Researcher: A tryptophan on a loop of this nitroreductase from Candidatus Lokiarchaeota sits among several side chains of a 63-residue minibinder.

The target sequence is: MDFTEVLHFRRSIRKYLETPIKDDVIKRILQAARLSPTWAHKQGQRVIVVRDPAVRNQLSDAIGQKWTETAPAFLVVCIEPEQSGIAPNKLEYYSVDAAIVMQSMILAATNEGLGTCWIGWFDEKEVKRVLSIPNSYCVIGITPLGYPASQPPPKDRKKLEDICFVDTFGKKFTG

The starting binder is: NKKKELEEDIADTASMIEFTAGFIASKLENGEDVDDEDSDIRIGSTGFLEYLLRKFARLVAQQ

Modelled complex:
């Protein structure tokens, strides 16, 4: 799939087929996580692929969203805050590192014909217990992973000129 | 100790309930859908509140 096609095709999928995902497909998605840039090249990102049915059920419970039970797998991104840095404006980059990793895997999954849905709310303490994640780690993102059972239509987007400016804030890009 | 950990878990769960209920109340006050089924980053506040209430009940029963 062409890269621009991947950007257009990506959707947040809420219904999945039970079709198993081949190991080589999962490994290609994990390469996207490995190749992601990180603060000072610290490579603090850790990714857990969750396939075991019992662990998947426990994870779905901790998310509190029943529809996630249909996915044959999950991807979980965690990082220790100390395995990243702080910018001069006090921005902590550990969440930025993990978000880059998460989005890179989302796009790689889309390229393989798989769907994802970034989960924003979950019981982090319970997720860490279920997955044996050390307390020093923060869980930044969770997504189910599977072949889509349905493809939602594209969402309306703000105009390019409303979010993208040239030279100074508010100067619209007219090209 | 186990008793201290249980009390912390109860307090943490109660805090998340308060936050989640406040989020739902704000959505209702603003005339917004509580759970936007089409949102790109899924929150699922009503389902999460149900989970938290069940967890809270289990923890309190262990006292």
């Amino acid at each position: 799939m062409d890269f621009t096609e991947v950007l257009h095709f990506r959707r947040s999928i809420r219904k999945y087929l039970e079709t198993p995902i081949k190991d080589d497909v999962i490994k290609r998605i994990l390469q996207a996580a490995r190749l992601s840039p990180t603060w000072a090249h610290k490579q603090g990102q850790r990714v857990i692929v969750v396939r075991d049915p019992a662990v998947r059920n426990q994870l779905s419970d901790a998310i509190g969203q029943k529809w996630t039970e249909t996915a044959p797998a999950f991807l979980v991104v965690c990082i220790e805050p100390e395995q990243s840095g702080i910018a001069p404006n006090k921005l902590e980059y550990y969440s930025v590192d993990a978000a880059i990793v998460m989005q890179s895997m989302i796009l790689a999954a889309t390229n393989e014909g798989l769907g994802t849905c970034w989960i924003g709310w979950f019981d982090e303490k319970e997720v860490k217990r279920v997955l044996s994640i050390p307390n020093s780690y923060c869980v930044i993102g969770i997504t189910p992973l599977g072949y889509p059972a349905s493809q939602p239509p594209p969402k309306d987007r703000k105009k390019l000129e409303d979010i993208c400016f040239v030279d100074t804030f508010g100067k619209k890009f007219t090209g | 100790n186990k008793k201290k950990e249980l009390e912390e878990d109860i307090a943490d769960t109660a805090s998340m309930i308060e936050f989640t209920a406040g989020f739902i109340a704000s959505k209702l006050e603003n005339g917004e859908d509580v759970d936007d089924e089409d949102s790109d980053i899924r929150i699922g506040s009503t389902g999460f509140l149900e989970y938290l209430l069940r967890k809270f009940a289990r923890l309190v029963a262990q006292q």

How do they meet?

Modeller: That tryptophan is the target's W121, and both binder helices lean on it. The binder's connecting loop runs past target residues R10, S12, R14, K155 and R157 and pairs with the backbone of W118 and G120. Every structure and binding effect here is computed, not measured.

Researcher: What does E37F+R42I do in the binder's loop?

Modeller: It gives a poorer predicted binder, with no reliable placement. Before, E37's backbone bonds to target R14. R42, though close to that like charge, hydrogen-bonds to target Q65 and the backbone of W118 and G120. Hydrophobic side chains may suit this polar stretch badly. The start remains the running best.

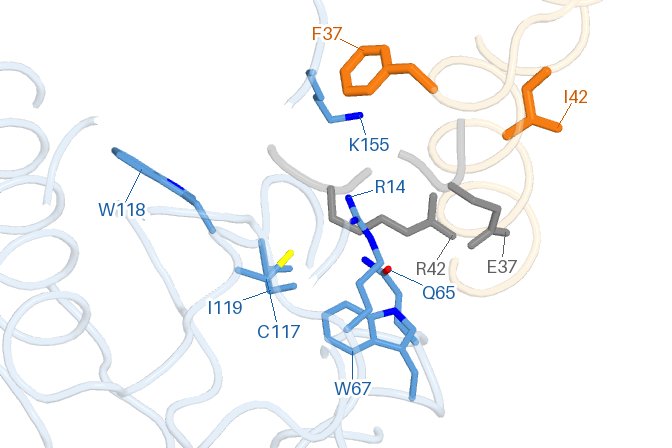
E37F+R42I laid onto the earlier pose near target R14, Q65 and W118, with old side chains gray, new ones orange and target residues blue. Each close-up shows one of several predicted models, with close polar atoms joined by dashes; the description keeps to bonds found in a majority of the models.

Researcher: And F23E+E37D?

Modeller: The pair is predicted to be harmless but no help, so it is not kept. In the first helix, E23 rests on target W121 as F23 does, although binder S45 loses touch with that ring. D37 retains the bond to target R14, which uses the binder's backbone.

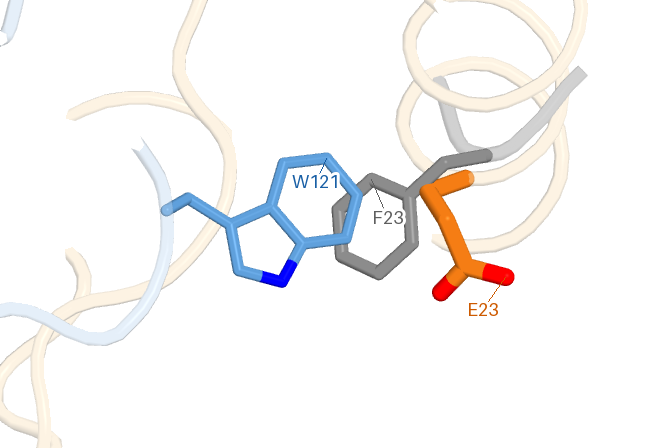
F23E beside target W121.

Researcher: What about G44N+F48Y?

Modeller: It is strongly disfavored by the calculation and is dropped. Loop residue G44 only grazes target Q65, while F48, in the second helix, lies against target W121, F122 and D123. Either edit could add polar bulk where room is short, but the variant has no dependable structure to show it.

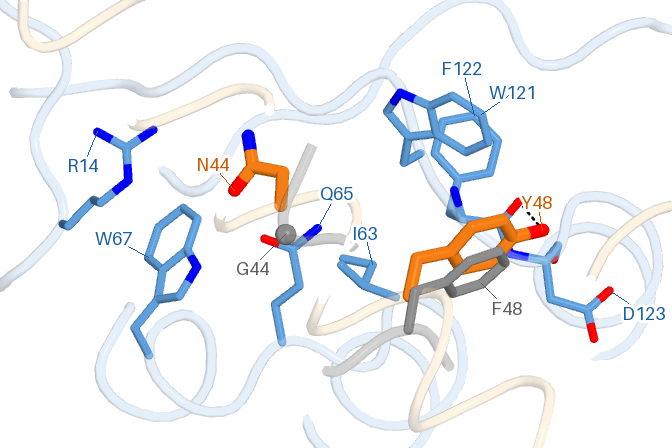
G44N+F48Y near target Q65, W121, F122 and D123.

Researcher: How does F19Y+T20I fare in the first helix?

Modeller: This step is computed to be neutral and is not carried forward. Both positions touch target W121 before and after, so this side of the ring seems to tolerate modest changes in polarity.

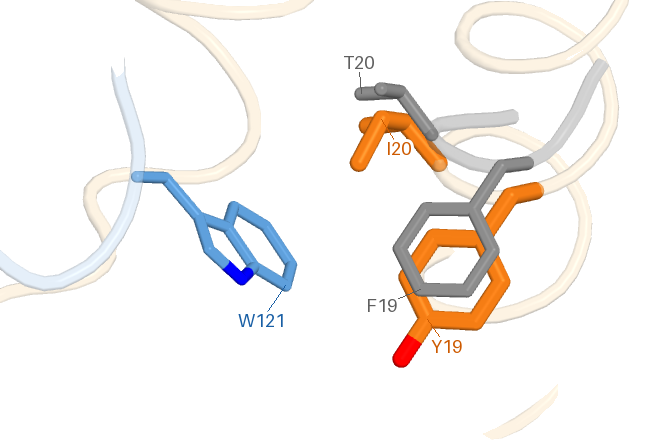
F19Y+T20I around target W121.

Researcher: Back in the loop, S39Q+R42L?

Modeller: A much weaker binder is expected, and the start stays. S39's backbone bonds to target R14, and R42 bonds to target Q65, but the variant cannot be placed with confidence. Leucine, like isoleucine, has no side-chain hydrogen bond to offer, though neither is tried alone.

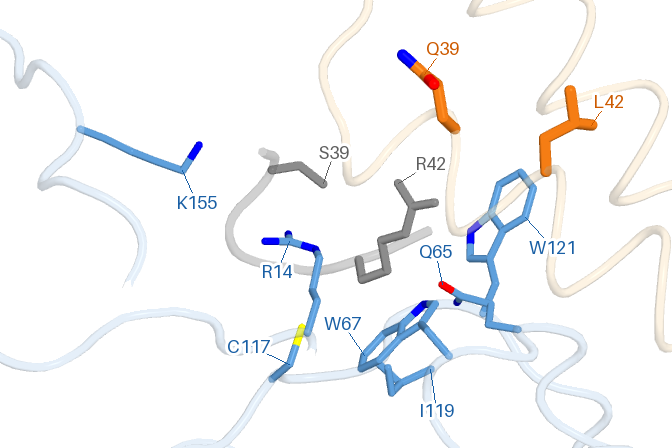
S39Q+R42L laid onto the earlier pose near target R14, Q65 and I119.

Researcher: What comes of D38E+S45P?

Modeller: It is favored by the calculation and becomes the running best. E38 keeps the backbone bond to target K155 and adds a salt bridge to it, plausibly through its longer reach. P45 sits on target W121 as serine does, and binder I43 gains contact with target G120. Proline may steady the start of the second helix, but the two contributions are not separated.

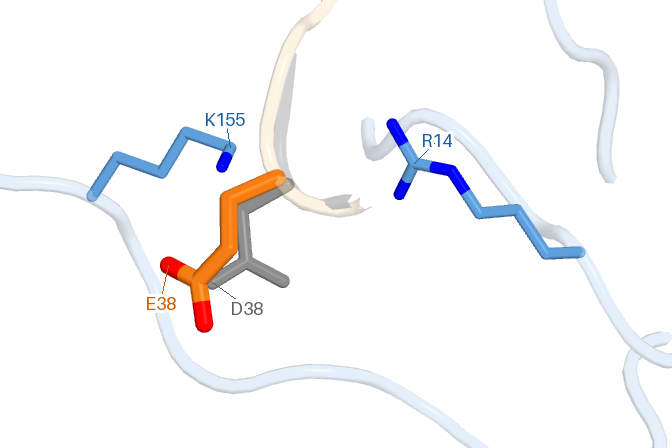
D38E with target R14 and K155.

Researcher: On that background, S39Y+F48G?

Modeller: This is predicted to be very harmful and is discarded, with no trustworthy arrangement emerging. Glycine removes the ring that covers target F122 and D123 and may loosen the helix. Tyrosine might also crowd the loop where S39 bonds to target R14.

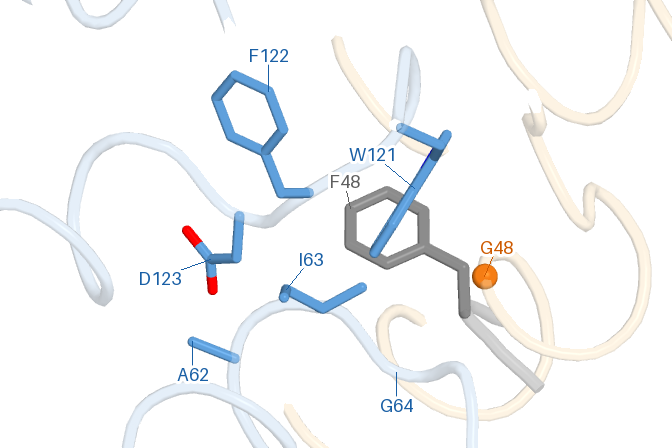
F48G near target W121, F122 and D123.

Researcher: And P45V+Y51V in the second helix?

Modeller: It makes a far poorer predicted binder, of uncertain position, and is not kept. In the running best, P45 meets target W121, while Y51 lies over target D61, A62 and D123 and hydrogen-bonds to D123. Valine lacks tyrosine's reach and hydroxyl, and is a mediocre helix former, any of which could matter.

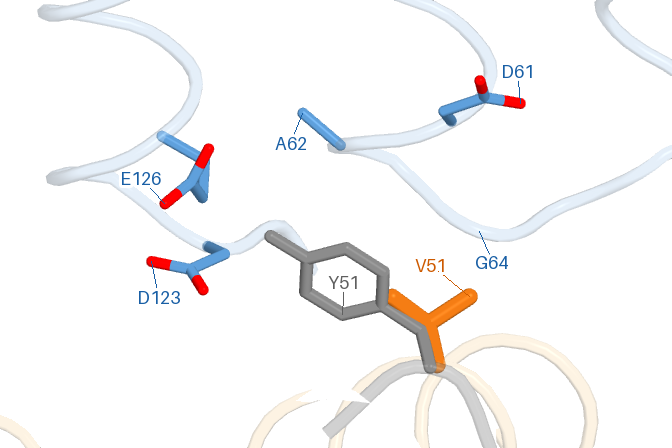
Y51V near target D61, A62 and D123.

Researcher: What does E8K+M16Y change?

Modeller: Predicted binding is about the same, so the running best stands. E8 brushes target K125, and K8 has no lasting partner. M16 skims target D123, and Y16 only skims that residue and F122. Both first-helix positions appear peripheral.

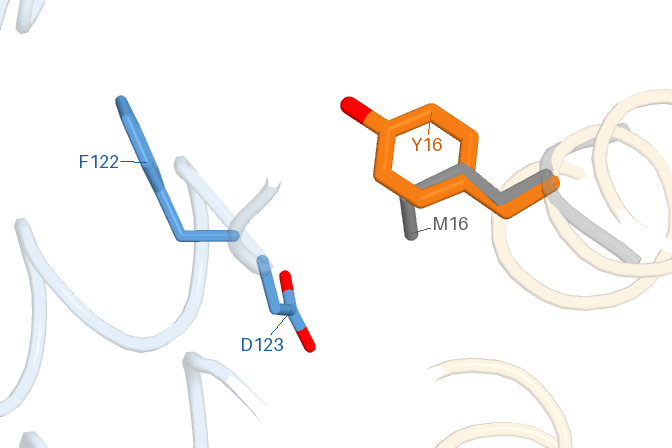
M16Y beside target F122 and D123.

Researcher: How about F19I+D40W?

Modeller: It is computed to be highly unfavorable and is set aside. D40 hydrogen-bonds to target S12 and forms a salt bridge with target R157, while F19 touches target W121. The variant yields no clear complex, but a bulky, neutral tryptophan probably matches D40's positively charged surroundings poorly.

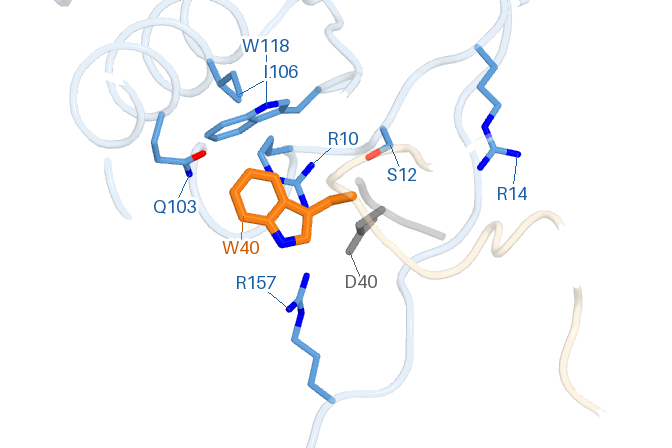
D40W among target R10, S12, W118 and R157.

Researcher: And D40Y+I43Y?

Modeller: The calculation strongly disfavors this too, finding no convincing fit, so nothing is kept. The carboxylate facing target S12 and R157 is again gone, and a larger ring replaces I43 against target G120 and W121. Lost charge, crowding or both could be responsible.

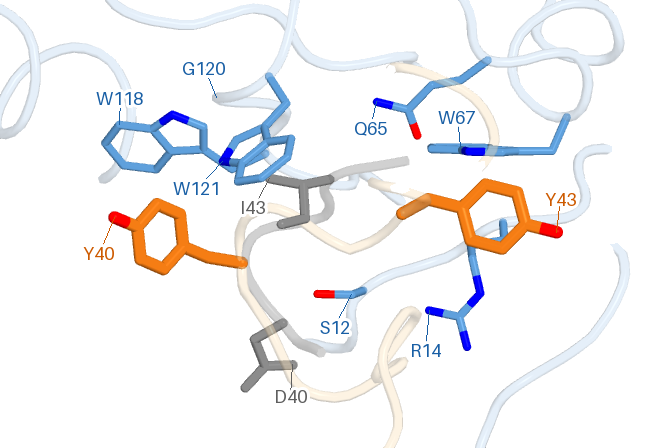
D40Y+I43Y near target S12, R14, G120 and W121.

Researcher: What happens with D12Y+F19Y?

Modeller: It is predicted to be harmless, without enough gain to be kept. D12's salt bridge to target K125 gives way to Y12 lying along that lysine and bonding to the backbone of target E124 and K125. Y19 stays on target W121. Binder M16 and F48 gain contacts with target D123 and G64, respectively. The additions may simply offset the lost charge pair.

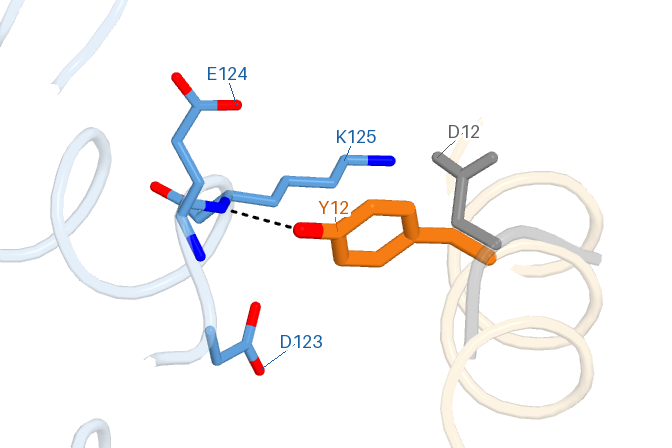
D12Y with target D123, E124 and K125.

Researcher: What of F19D+Y51R?

Modeller: This is expected to be a much weaker binder, and it is dropped without a settled pose. Charges replace the aromatic rings on target W121 and on target D61, A62 and D123. Arginine might seem suited to those aspartates, but any such attraction does not rescue the pair.

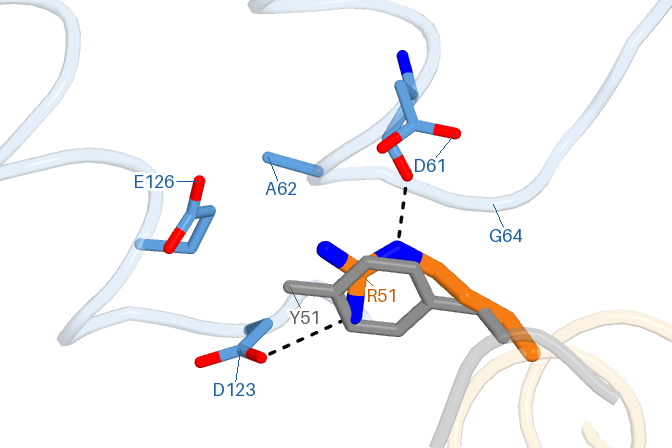
Y51R near target D61, D123 and E126.

Researcher: And F19I+G47Y?

Modeller: It is computed to be unfavorable, leaving the running best unchanged. I19 loses phenylalanine's hold on target W121. Where G47 hardly reaches target G64, Y47 rests on target Q65. Binder F48 gains target W121 and binder Y51 trades target D61 for G64, while binder R42 and I43 lose packing on target I119 and G120. The new ring may be shifting the interface, though the loss at 19 could matter as much.

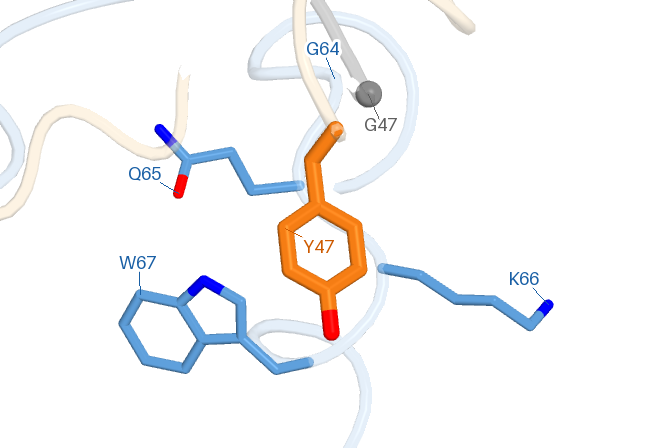
G47Y beside target G64 and Q65.

Researcher: What does K4E+R42S do?

Modeller: It gives a far better predicted binder, and both edits join the running best. S42 gives up arginine's packing on target C117 and I119 but keeps the backbone pairing with target W118 and G120. It bonds to target Q65 through both side chain and backbone, and a hydrogen bond to target R14 replaces the like-charge encounter. Binder R54 also gains a salt bridge with target D61. Relieved repulsion is a plausible reason, but R42S is not isolated: position 4 has no stable contact either way, yet K4E alters the overall charge.

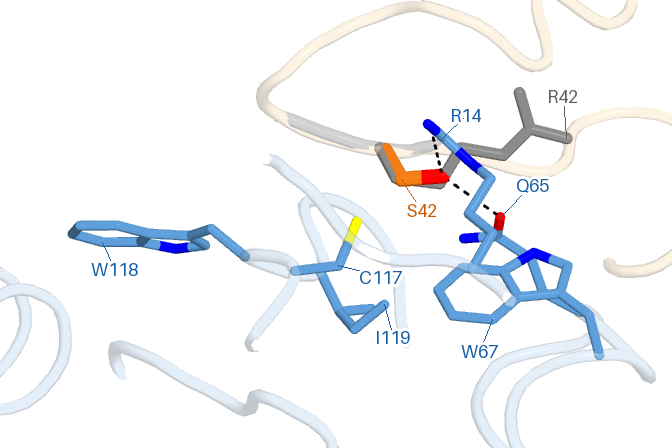
R42S among target R14, Q65, W118 and I119.

Researcher: From there, S42N+I43F?

Modeller: That step is predicted to be very harmful and is not kept. N42 loses serine's network, making a backbone bond to target W121 instead. F43 leaves target G120 and W121 for R14, W67 and Q65. Binder D40 loses its salt bridge to target R10 and its backbone bond to target S12. New contacts with target K155 and W121 apparently fail to compensate for what looks like a displaced loop.

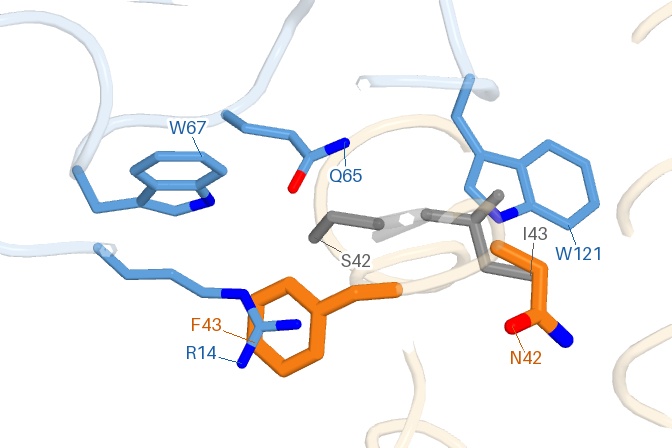
S42N+I43F near target R14, Q65, W67 and W121, with the old binder laid onto the new pose.

Researcher: Which design is best overall?

Modeller: The one carrying K4E+D38E+R42S+S45P. It is a far better predicted binder than the start, with a confidently modelled interface, although E38 shows only its backbone bond to target K155 there.

Its sequence is: NKKEELEEDIADTASMIEFTAGFIASKLENGEDVDDEESDISIGPTGFLEYLLRKFARLVAQQ

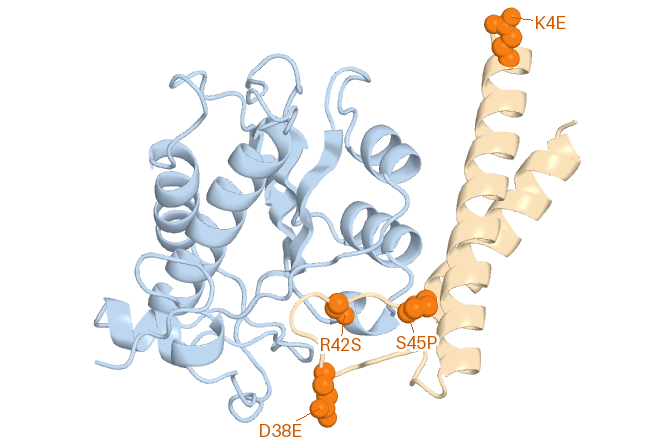
The final complex, target pale blue and binder pale orange, with side chains that differ from the start as orange spheres.

Researcher: So what does this target want from a binder?

Modeller: Since the edits come in pairs, preferences at single positions are inferences. The predictions favor a loop with aspartate at 40 facing target R10, S12 and R157, and a small hydrogen-bonding serine at 42 beside target R14 and Q65. Isoleucines at 41 and 43 cover target W118 and W121, and glutamate at 38 lies by target K155.

On the helices, they favor an aromatic ring at 19 and proline at 45 against target W121, with F48 and Y51 around target D123. Binder D9 and D12 pair with target K125, and binder R54 and K55 with target D61 and D123. Binder positions 8, 12, 16, 20, 23 and 37 tolerate some change. The predictions argue against aromatic bulk at 40 or 43, hydrophobic or larger side chains at 42, and removing the rings at 19, 48 or 51.